# Editing a nanobody against a peptidase C26 family protein

The target is a peptidase C26 family protein from Actinomycetes: MNDERPVIAVTLDFSILPGFVHWKDMFRGLVAADAVPLAIDCGRPRTDLEHLLSTVDGLLISGGSDVDPALYGGDTNDPLVTRINRDLDENELTALRIARTRGIPVLAICRGAQLTNVALGGTLYADLARDRQGETRHSRSEKALARALHLVTIEAGTLLAKWMGVDGTVAVNSQHHQGIRVLASSARAAAYTDDGLTEAFEIDDEDIVAVQWHPEVLWRTEAHAMQLLRGFANRCAQSALGV

The starting nanobody, numbered sequentially along its chain: QVQLQESGGGLVAAGGSLRLSCAASGNLDDILRIGWYRQAPGKERELVASITSNGRTGYADSVKGRFTISRDNAKNTVYLAMASLKPEDTAVYYCAAVVAFKNIGTPRRRGEPDYWGQGTQVTVSS

A model of the two together, with the target as the first chain:
Amino acid sequence: MNDERPVIAVTLDFSILPGFVHWKDMFRGLVAADAVPLAIDCGRPRTDLEHLLSTVDGLLISGGSDVDPALYGGDTNDPLVTRINRDLDENELTALRIARTRGIPVLAICRGAQLTNVALGGTLYADLARDRQGETRHSRSEKALARALHLVTIEAGTLLAKWMGVDGTVAVNSQHHQGIRVLASSARAAAYTDDGLTEAFEIDDEDIVAVQWHPEVLWRTEAHAMQLLRGFANRCAQSALGV
Amino acid sequence: QVQLQESGGGLVAAGGSLRLSCAASGNLDDILRIGWYRQAPGKERELVASITSNGRTGYADSVKGRFTISRDNAKNTVYLAMASLKPEDTAVYYCAAVVAFKNIGTPRRRGEPDYWGQGTQVTVSS
């Protein structure tokens, strides 16, 4: 029996599980990265997260519904903010707090990145098409996730670049109508679109990396996506040993 | 609370061996990892070896193949067996523990332990 693999808790929402292929591909991608994924249903009320997360080696905050505008001082009556699940928001905020207290690595993807920014004091554009003007090309992100749809620039010398094993321009998928407006002051931006939208950020000394795209869908076809999952899993294994 | 007490340090000639012990007491059920750290004069404290509650071990590159960490659960003691010692291994060696539930609400920086022992001196003569 191989006991060396990191155990990675994955937050998800079971209420949409049957039709949400992202979580199946995420679990397969984590297994391919030599990790043991553990599903945590965050889509309904929980009081047991400290117990469940007490011995895991890492946390992955997955995609899902829009983030509640109340959490970042947005308009709680915004007609373009839909499918809020306040239990998911509360549980993922709690899971992030526990992970930070334990000092275990975090990978946050898509909604997870947005929620993480908000947890740290940042804000979101509630809808990129309406709220971010000028040359923004965020509509490119509305297509099938199995394809890379736009480019991001990965900043050299970031933890993201180290986990991915690459810096500079890469092609990523996209499926989001919200985006990071004000990045939390404790975070460092790690990737951008060519028109300046923050697409990744990190807190280096806490091993927290957040990406707006979906590496869990791309890992079979894009080397950088597979390597991001491997870099995260490797960091979890090292962190479990105090490295 | 967890208390950690190191023992087994001393003076040894290059090429020699020592075994350090870290006796743990107090609330032991929450311990996730015990590690050995060392601090040479004028240098930062560095992780040397660690062992998790489920028996996984890790070593710094500088000591791989020469040092072995192990645990005796009946005695609540973690050992660091040091062989082929070099003058560069001269340092104060500290035992440290990470627990699941200390300091709720305070973010932990990378690799930061929750509890430290007082340290034991290892001196390796040429």
């Amino acid at each position: 029996m191989n006991d060396e693999r990191p155990v990675i808790a994955v937050t998800l929402d079971f209420s949409i599980l049957p039709g949400f292929v992202h979580w199946k591909d995420m679990f397969r991608g984590l297994v391919a990265a030599d990790a043991v994924p553990l599903a945590i249903d965050c889509g309904r009320p929980r009081t047991d997260l400290e117990h469940l997360l007490s011995t895991v080696d890492g946390l992955l905050i997955s995609g899902g519904s829009d983030v509640d505008p109340a959490l970042y001082g947005g308009d709680t009556n915004d007609p373009l903010v839909t499918r809020i699940n306040r239990d998911l928001d509360e549980n993922e905020l709690t899971a992030l707090r526990i992970a930070r207290t334990r000092g275990i690595p975090v990978l946050a993807i898509c909604r997870g990145a947005q929620l993480t920014n908000v947890a740290l004091g940042g804000t979101l554009y509630a809808d990129l098409a309406r709220d971010r003007q000028g040359e923004t090309r965020h509509s490119r992100s509305e297509k099938a996730l199995a394809r890379a749809l736009h480019l991001v620039t990965i900043e050299a010398g970031t933890l993201l670049a180290k986990w991915m094993g690459v810096d500079g321009t890469v092609a990523v998928n996209s499926q989001h109508h919200q985006g990071i407006r004000v990045l939390a002051s404790s975070a460092r931006a790690a990737a951008y679109t060519d028109d300046g939208l923050t697409e990744a950020f990190e807190i280096d000394d806490e091993d927290i990396v957040a990406v707006q795209w979906h590496p869990e869908v791309l890992w079979r076809t894009e080397a950088h996506a597979m390597q991001l999952l491997r870099g995260f899993a490797n960091r979890c294994a090292q962190s479990a040993l105090g490295v | 609370q967890v208390q950690l007490q190191e023992s087994g340090g001393g003076l040894v000639a290059a090429g020699g061996s020592l075994r350090l012990s870290c006796a743990a007491s107090g609330n032991l059920d929450d311990i996730l990892r015990i590690g050995w750290y060392r601090q040479a004069p004028g240098k930062e404290r560095e992780l040397v070896a660690s062992i998790t509650s489920n028996g996984r071990t890790g070593y710094a590159d500088s000591v791989k193949g020469r040092f072995t960490i192990s645990r005796d659960n009946a005695k609540n003691t973690v050992y660091l067996a040091m062989a082929s010692l070099k003058p560069e291994d001269t340092a104060v060696y500290y035992c440290a523990a990470v627990v699941a539930f200390k300091n709720i609400g305070t973010p932990r920086r990378r690799g930061e332990p929750d509890y430290w022992g007082q340290g034991t001196q290892v001196t390796v003569s040429s």

All structures and outcomes here come from comparing computed models, and none is measured.

1. We begin with F101R+I104L+G105D in the binder's CDR3 loop. Phe101 rests against target Glu50 and Ser54, Ile104 grazes target Glu50, Arg97 and Thr101, and the Gly105 backbone hydrogen-bonds to that threonine. Predicted affinity rises, and this variant becomes our baseline. Arg101 now meets target Thr101, Leu104 settles against target Arg97, Ile98 and Thr101, and Asp105 loses the hydrogen bond. Leucine may fit this helix better, though the edits share the credit.

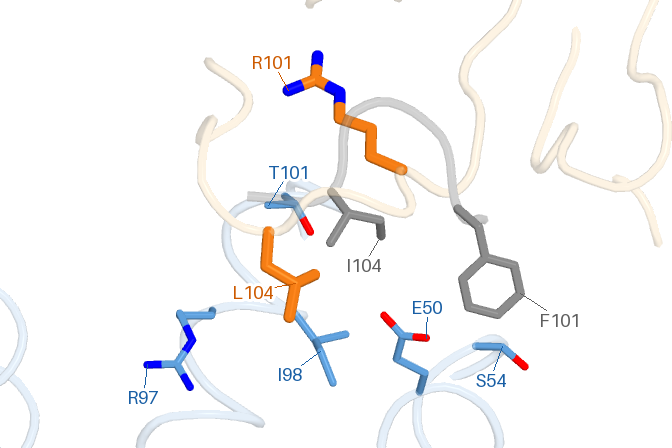
I104L and F101R near target Glu50, Ser54, Arg97, Ile98 and Thr101, with old side chains gray, new ones orange and target residues blue. In every panel, a dashed line is a polar contact in that particular model; the text follows the consensus of the predictions, so the two can differ.

2. Next is N103S+R109Y+R110K. Asn103 brushes target Thr101, Arg109 forms a salt bridge with target Asp205, and Arg110 pairs with target Asp204 and Asp207. The variant underperforms in silico and is set aside. Ser103 and Tyr109 find no stable partner, while Lys110 keeps the salt bridges but loses a backbone hydrogen bond to target Asp205. This acidic loop seems to prefer the arginines.

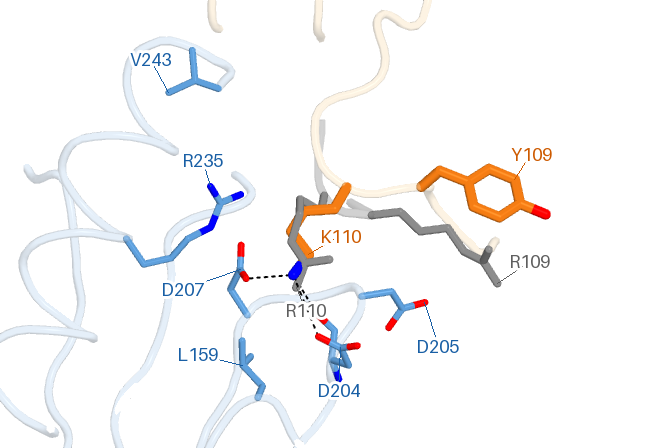
R110K and R109Y with target Asp204, Asp205, Asp207 and Arg235.

3. In L32I+R101P+L104G, the outgoing Leu32 contacts target Arg102, Arg101 contacts target Thr101, and Leu104 lies along the same helix. Computed binding goes down, so the baseline stays. Pro101 reaches target Thr101 and Arg102, but Ile32 disengages and Gly104 only skims the surface. Losing leucine's nonpolar bulk at 104 is one plausible cause.

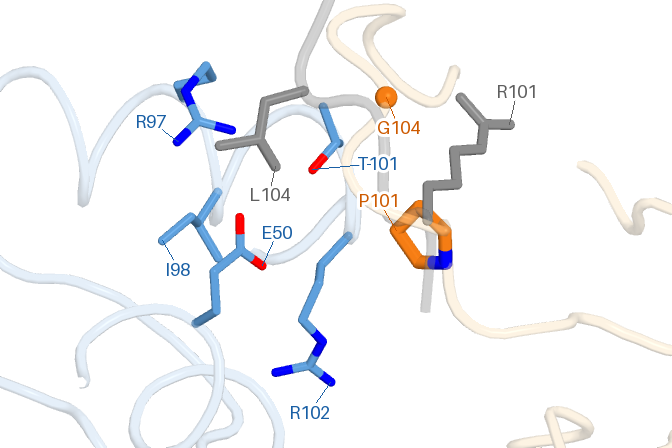
L104G and R101P with target Arg97, Ile98, Thr101 and Arg102.

4. P113V replaces a CDR3 proline that has no lasting contact with the target. The modelled interface improves greatly, and we carry the edit into the baseline. Val113 makes no lasting contact either, and binder Arg56 and Arg108 even lose some polar interactions. The contacts don't explain the gain, although removing proline's backbone constraint might let the loop sit more comfortably.

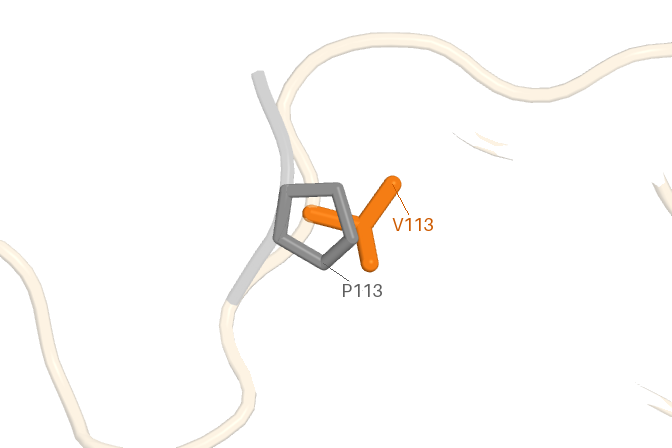
P113V, with no target residue close enough to draw.

5. Now consider L32K+R33Y+S50T. Leu32 lightly touches target Arg102, Arg33 lies against Leu241 and Gly242 in the target's C-terminal tail, and Ser50 hydrogen-bonds to that leucine's backbone. Predicted affinity falls, and we keep the baseline. Lys32 stays peripheral and Thr50 preserves the bond, but Tyr33 retains only target Gly242, and binder Arg56 loses its salt bridge to target Asp57. Either loss could matter.

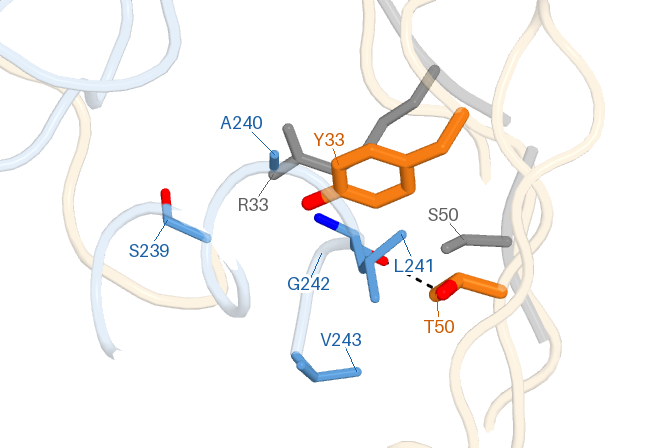
R33Y and S50T beside target residues Ser239 to Val243.

6. G58L adds a side chain in CDR2, where glycine just grazes target Leu241. The baseline holds, as computed binding goes down. Leu58 contacts target Leu241 and Val243, while the binder's framework Leu47 loses target Gly242 and Val243. The added bulk apparently gains its contacts at a neighbour's expense.

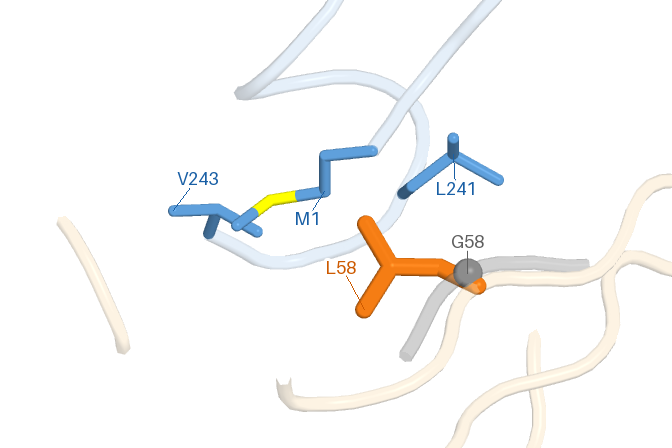
G58L with target Met1, Leu241 and Val243.

7. R101Y puts an aromatic ring where arginine leans on target Thr101. The modelled interface deteriorates, and the edit is dropped. Tyr101 hydrogen-bonds to target Glu50 and touches target Arg102, but binder Leu104 comes away from target Arg97 and Ile98. The new bond probably cannot repay that lost packing.

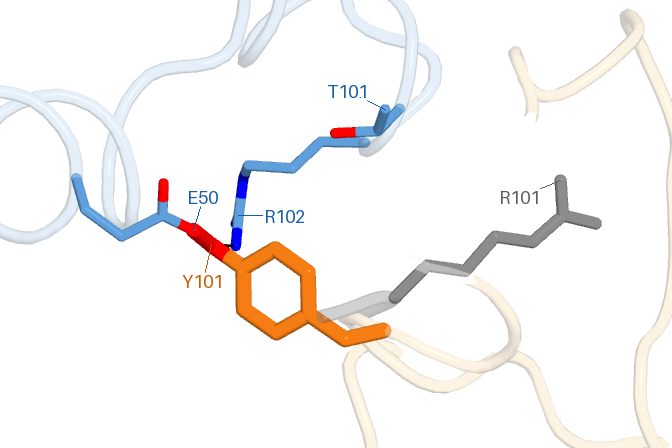
R101Y with target Glu50, Thr101 and Arg102.

8. With S50G, we edit the serine that hydrogen-bonds to the backbone of target Leu241. This variant underperforms the baseline in silico. Gly50 has no hydroxyl to make that bond, and binder Arg33 also loses hold of the same leucine. New contacts appear elsewhere, but the result suggests that serine helps secure the tail, and it stays.

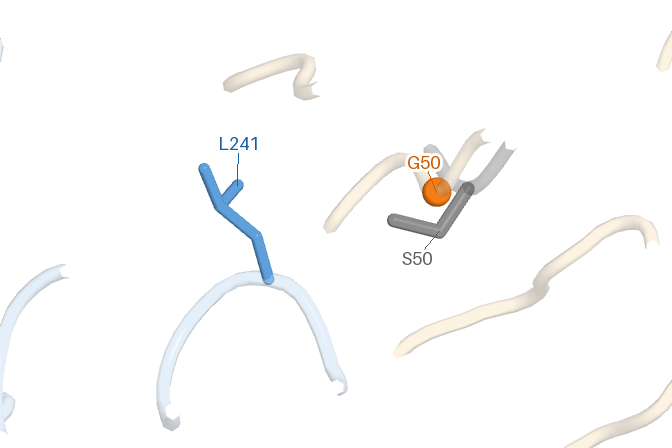
S50G beside target Leu241.

9. T106S removes a methyl group from a threonine in faint contact with target Thr101. Predicted affinity is essentially unchanged, so the baseline keeps threonine. Ser106 makes the same glancing contact, which suggests that the methyl contributes little.

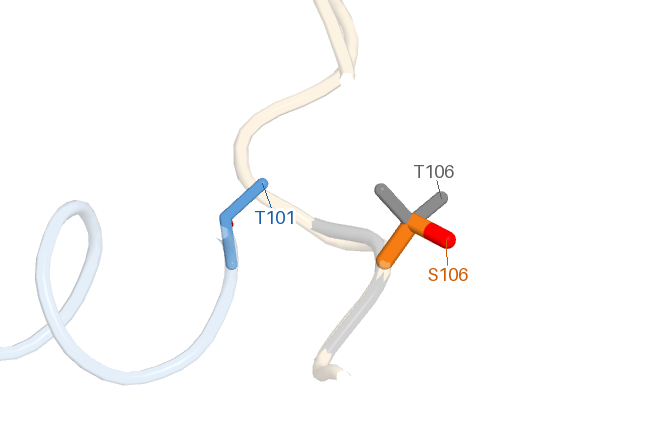
T106S beside target Thr101.

10. Take L32I+T106I+P107H. Leu32 and Thr106 brush target Arg102 and Thr101 respectively, while Pro107 sits against target Arg100. Computed binding goes down sharply, and none of the edits is kept. Ile32 loses contact, Ile106 and His107 only skim target Thr101, and binder Arg101 no longer rests on it. Proline's compact, rigid ring may support this part of the loop, but its role is not isolated.

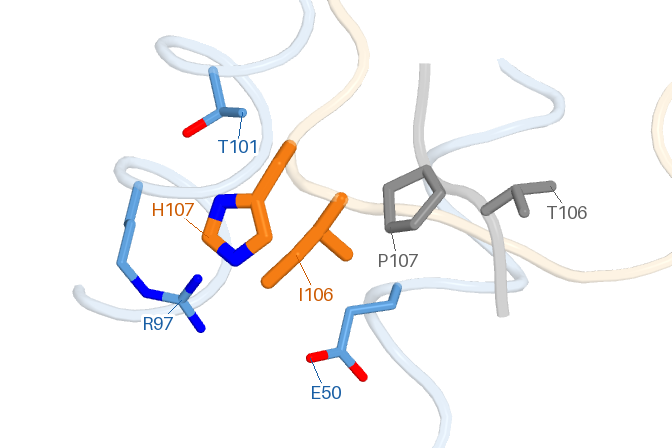
P107H and T106I near target Glu50, Arg97 and Thr101, with the old binder laid onto the new pose.

11. R33F changes the CDR1 arginine lying against target Leu241 and Gly242. Predicted affinity falls, leaving the baseline in place. Like tyrosine earlier, Phe33 holds only target Gly242, and binder Arg110 also trades its bonds to target Asp204 for other contacts. A flexible arginine may follow the tail better than a stiff ring can.

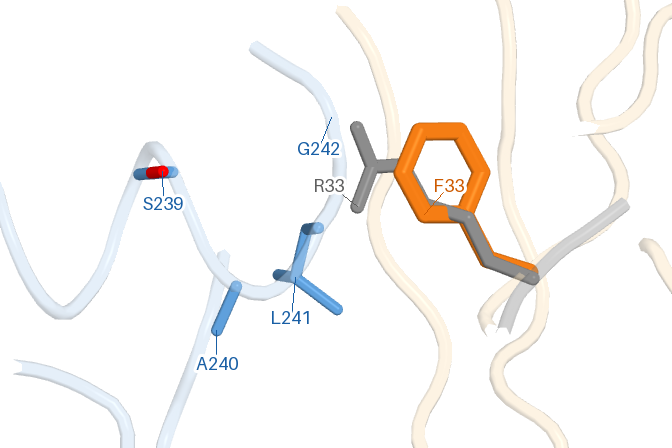
R33F with target Ser239, Ala240, Leu241 and Gly242.

12. L104W enlarges the leucine that nestles against target Arg97, Ile98 and Thr101 and bonds to that threonine through its backbone. The variant underperforms in silico and is discarded. Trp104 manages only a slight touch on target Thr101, and binder Arg101 loses its packing there. Tryptophan is probably too large for this patch.

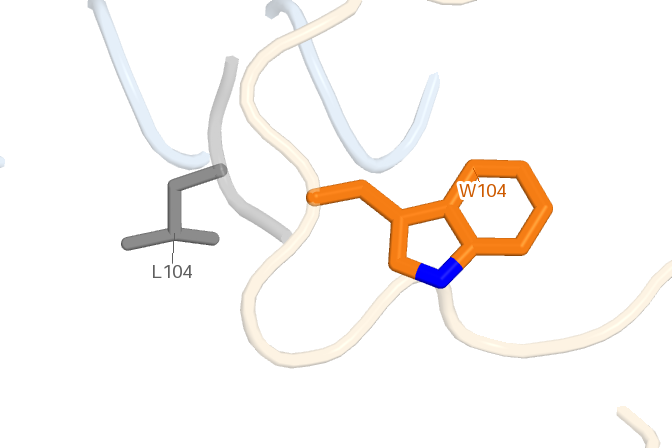
L104W, with the old binder laid onto the new pose and no target residue close enough to draw.

13. R33Y+R56K+L104N spans all three CDRs. Arg33 contacts the target's tail, Arg56 touches target Glu4 and pairs with target Asp57, and Leu104 sits on the helix. The modelled interface deteriorates markedly, and the baseline stands. Tyr33 again loses target Leu241, Lys56 shifts its salt bridge to target Glu4, and Asn104 scarcely reaches target Thr101. Polar asparagine likely replaces leucine poorly, though all three edits may contribute.

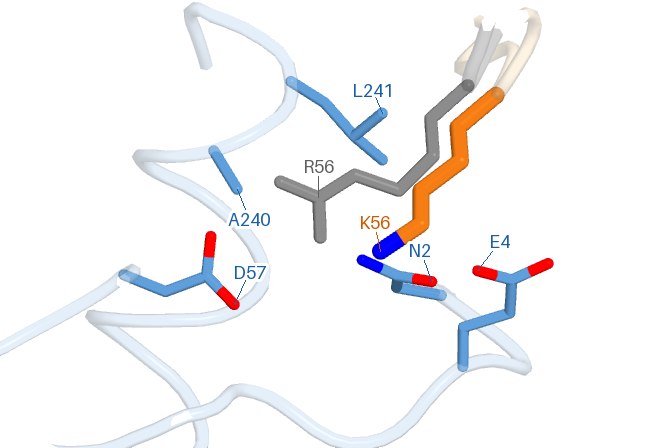
R56K with target Asn2, Glu4, Asp57, Ala240 and Leu241.

14. R101D reverses the charge of the residue resting on target Thr101. Computed binding goes down, so arginine remains. Asp101 hardly reaches that threonine, and binder Leu104 loses its backbone bond to it. Given the tyrosine result too, a long, flexible side chain seems best able to share this helix with Leu104.

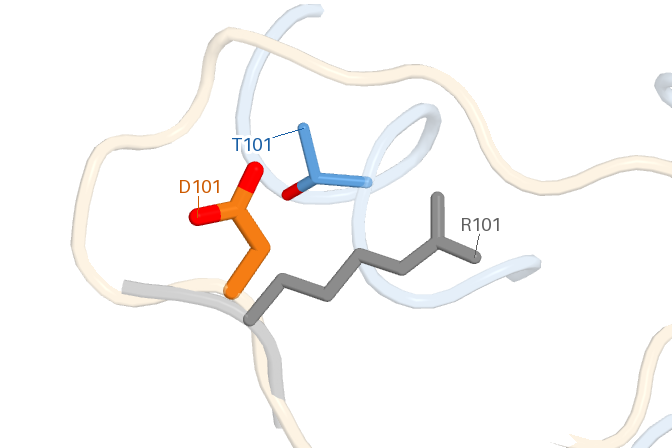
R101D beside target Thr101.

15. In R56F+T106L+P107S, the outgoing Arg56 engages target Glu4 and Asp57, Thr106 grazes target Thr101, and Pro107 meets target Arg100. Predicted affinity falls steeply, and we stay with the baseline. The nanobody adopts a different pose: Phe56 lies against target Gly231 and Asn234 and makes a backbone bond to target Gln238, while Leu106 and Ser107 lack steady partners. Removing a salt bridge and the proline together may undermine the original arrangement.

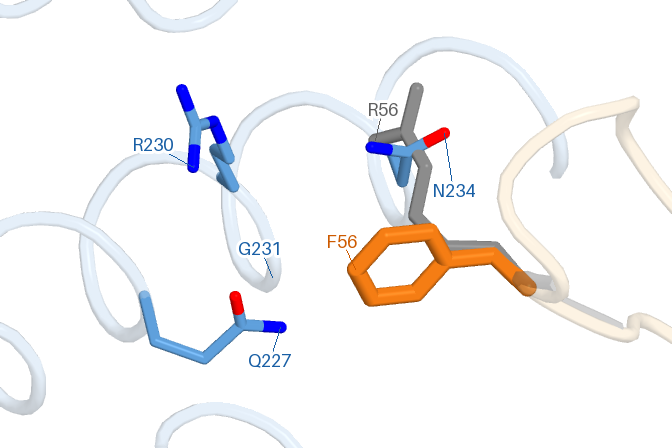
R56F near target Gln227, Arg230, Gly231 and Asn234, with the old binder laid onto the new pose.

16. L104G, this time alone, removes the side chain lying against target Arg97, Ile98 and Thr101. The modelled interface deteriorates, and leucine is retained. Gly104 has no stable contact, and new packing by binder Pro107 and Arg108 does not compensate. Together with the other edits here, this points to a preference for leucine's size and shape.

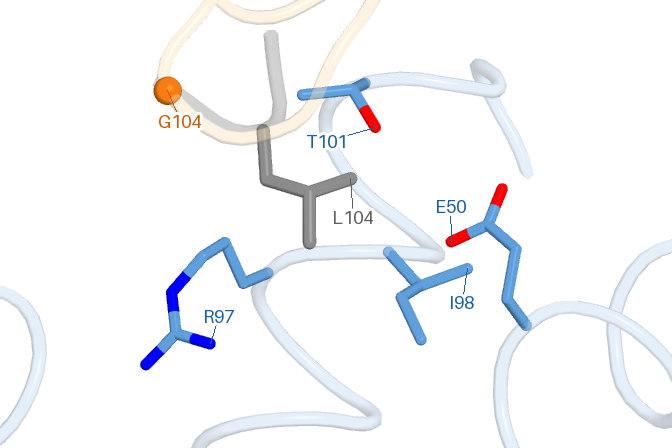
L104G with target Glu50, Arg97, Ile98 and Thr101.

The best design overall carries F101R+I104L+G105D+P113V and far outperforms the starting nanobody in silico, with a confidently predicted interface: QVQLQESGGGLVAAGGSLRLSCAASGNLDDILRIGWYRQAPGKERELVASITSNGRTGYADSVKGRFTISRDNAKNTVYLAMASLKPEDTAVYYCAAVVARKNLDTPRRRGEVDYWGQGTQVTVSS

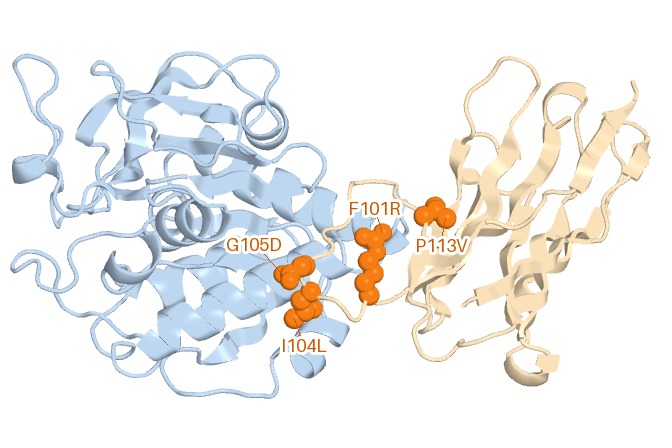
The final complex, with the target pale blue, the binder pale orange and side chains that differ from the start as orange spheres.

So what does this target want? Along its helix from Arg97 to Thr101, the predictions favor a medium-sized nonpolar leucine at binder position 104 and a long, flexible arginine at 101. Binder Pro107 and the Arg108 backbone hold target Arg100. The target's acidic patches are matched by positive charge: binder Arg109 and Arg110 face Asp204, Asp205 and Asp207, and binder Arg56 faces Glu4 and Asp57. The evidence for those three arginines and Pro107 comes from combined edits.

At the target's tail, the models favor a binder with flexible Arg33, a small hydroxyl at 50, and Gly58 leaving room for Leu47. Away from the contacts, they strongly prefer valine to proline at binder position 113. They advise against aromatic rings at 33, tyrosine or aspartate at 101, bulk at 58, and tiny, oversized or probably polar residues at 104, even when such edits create new contacts elsewhere.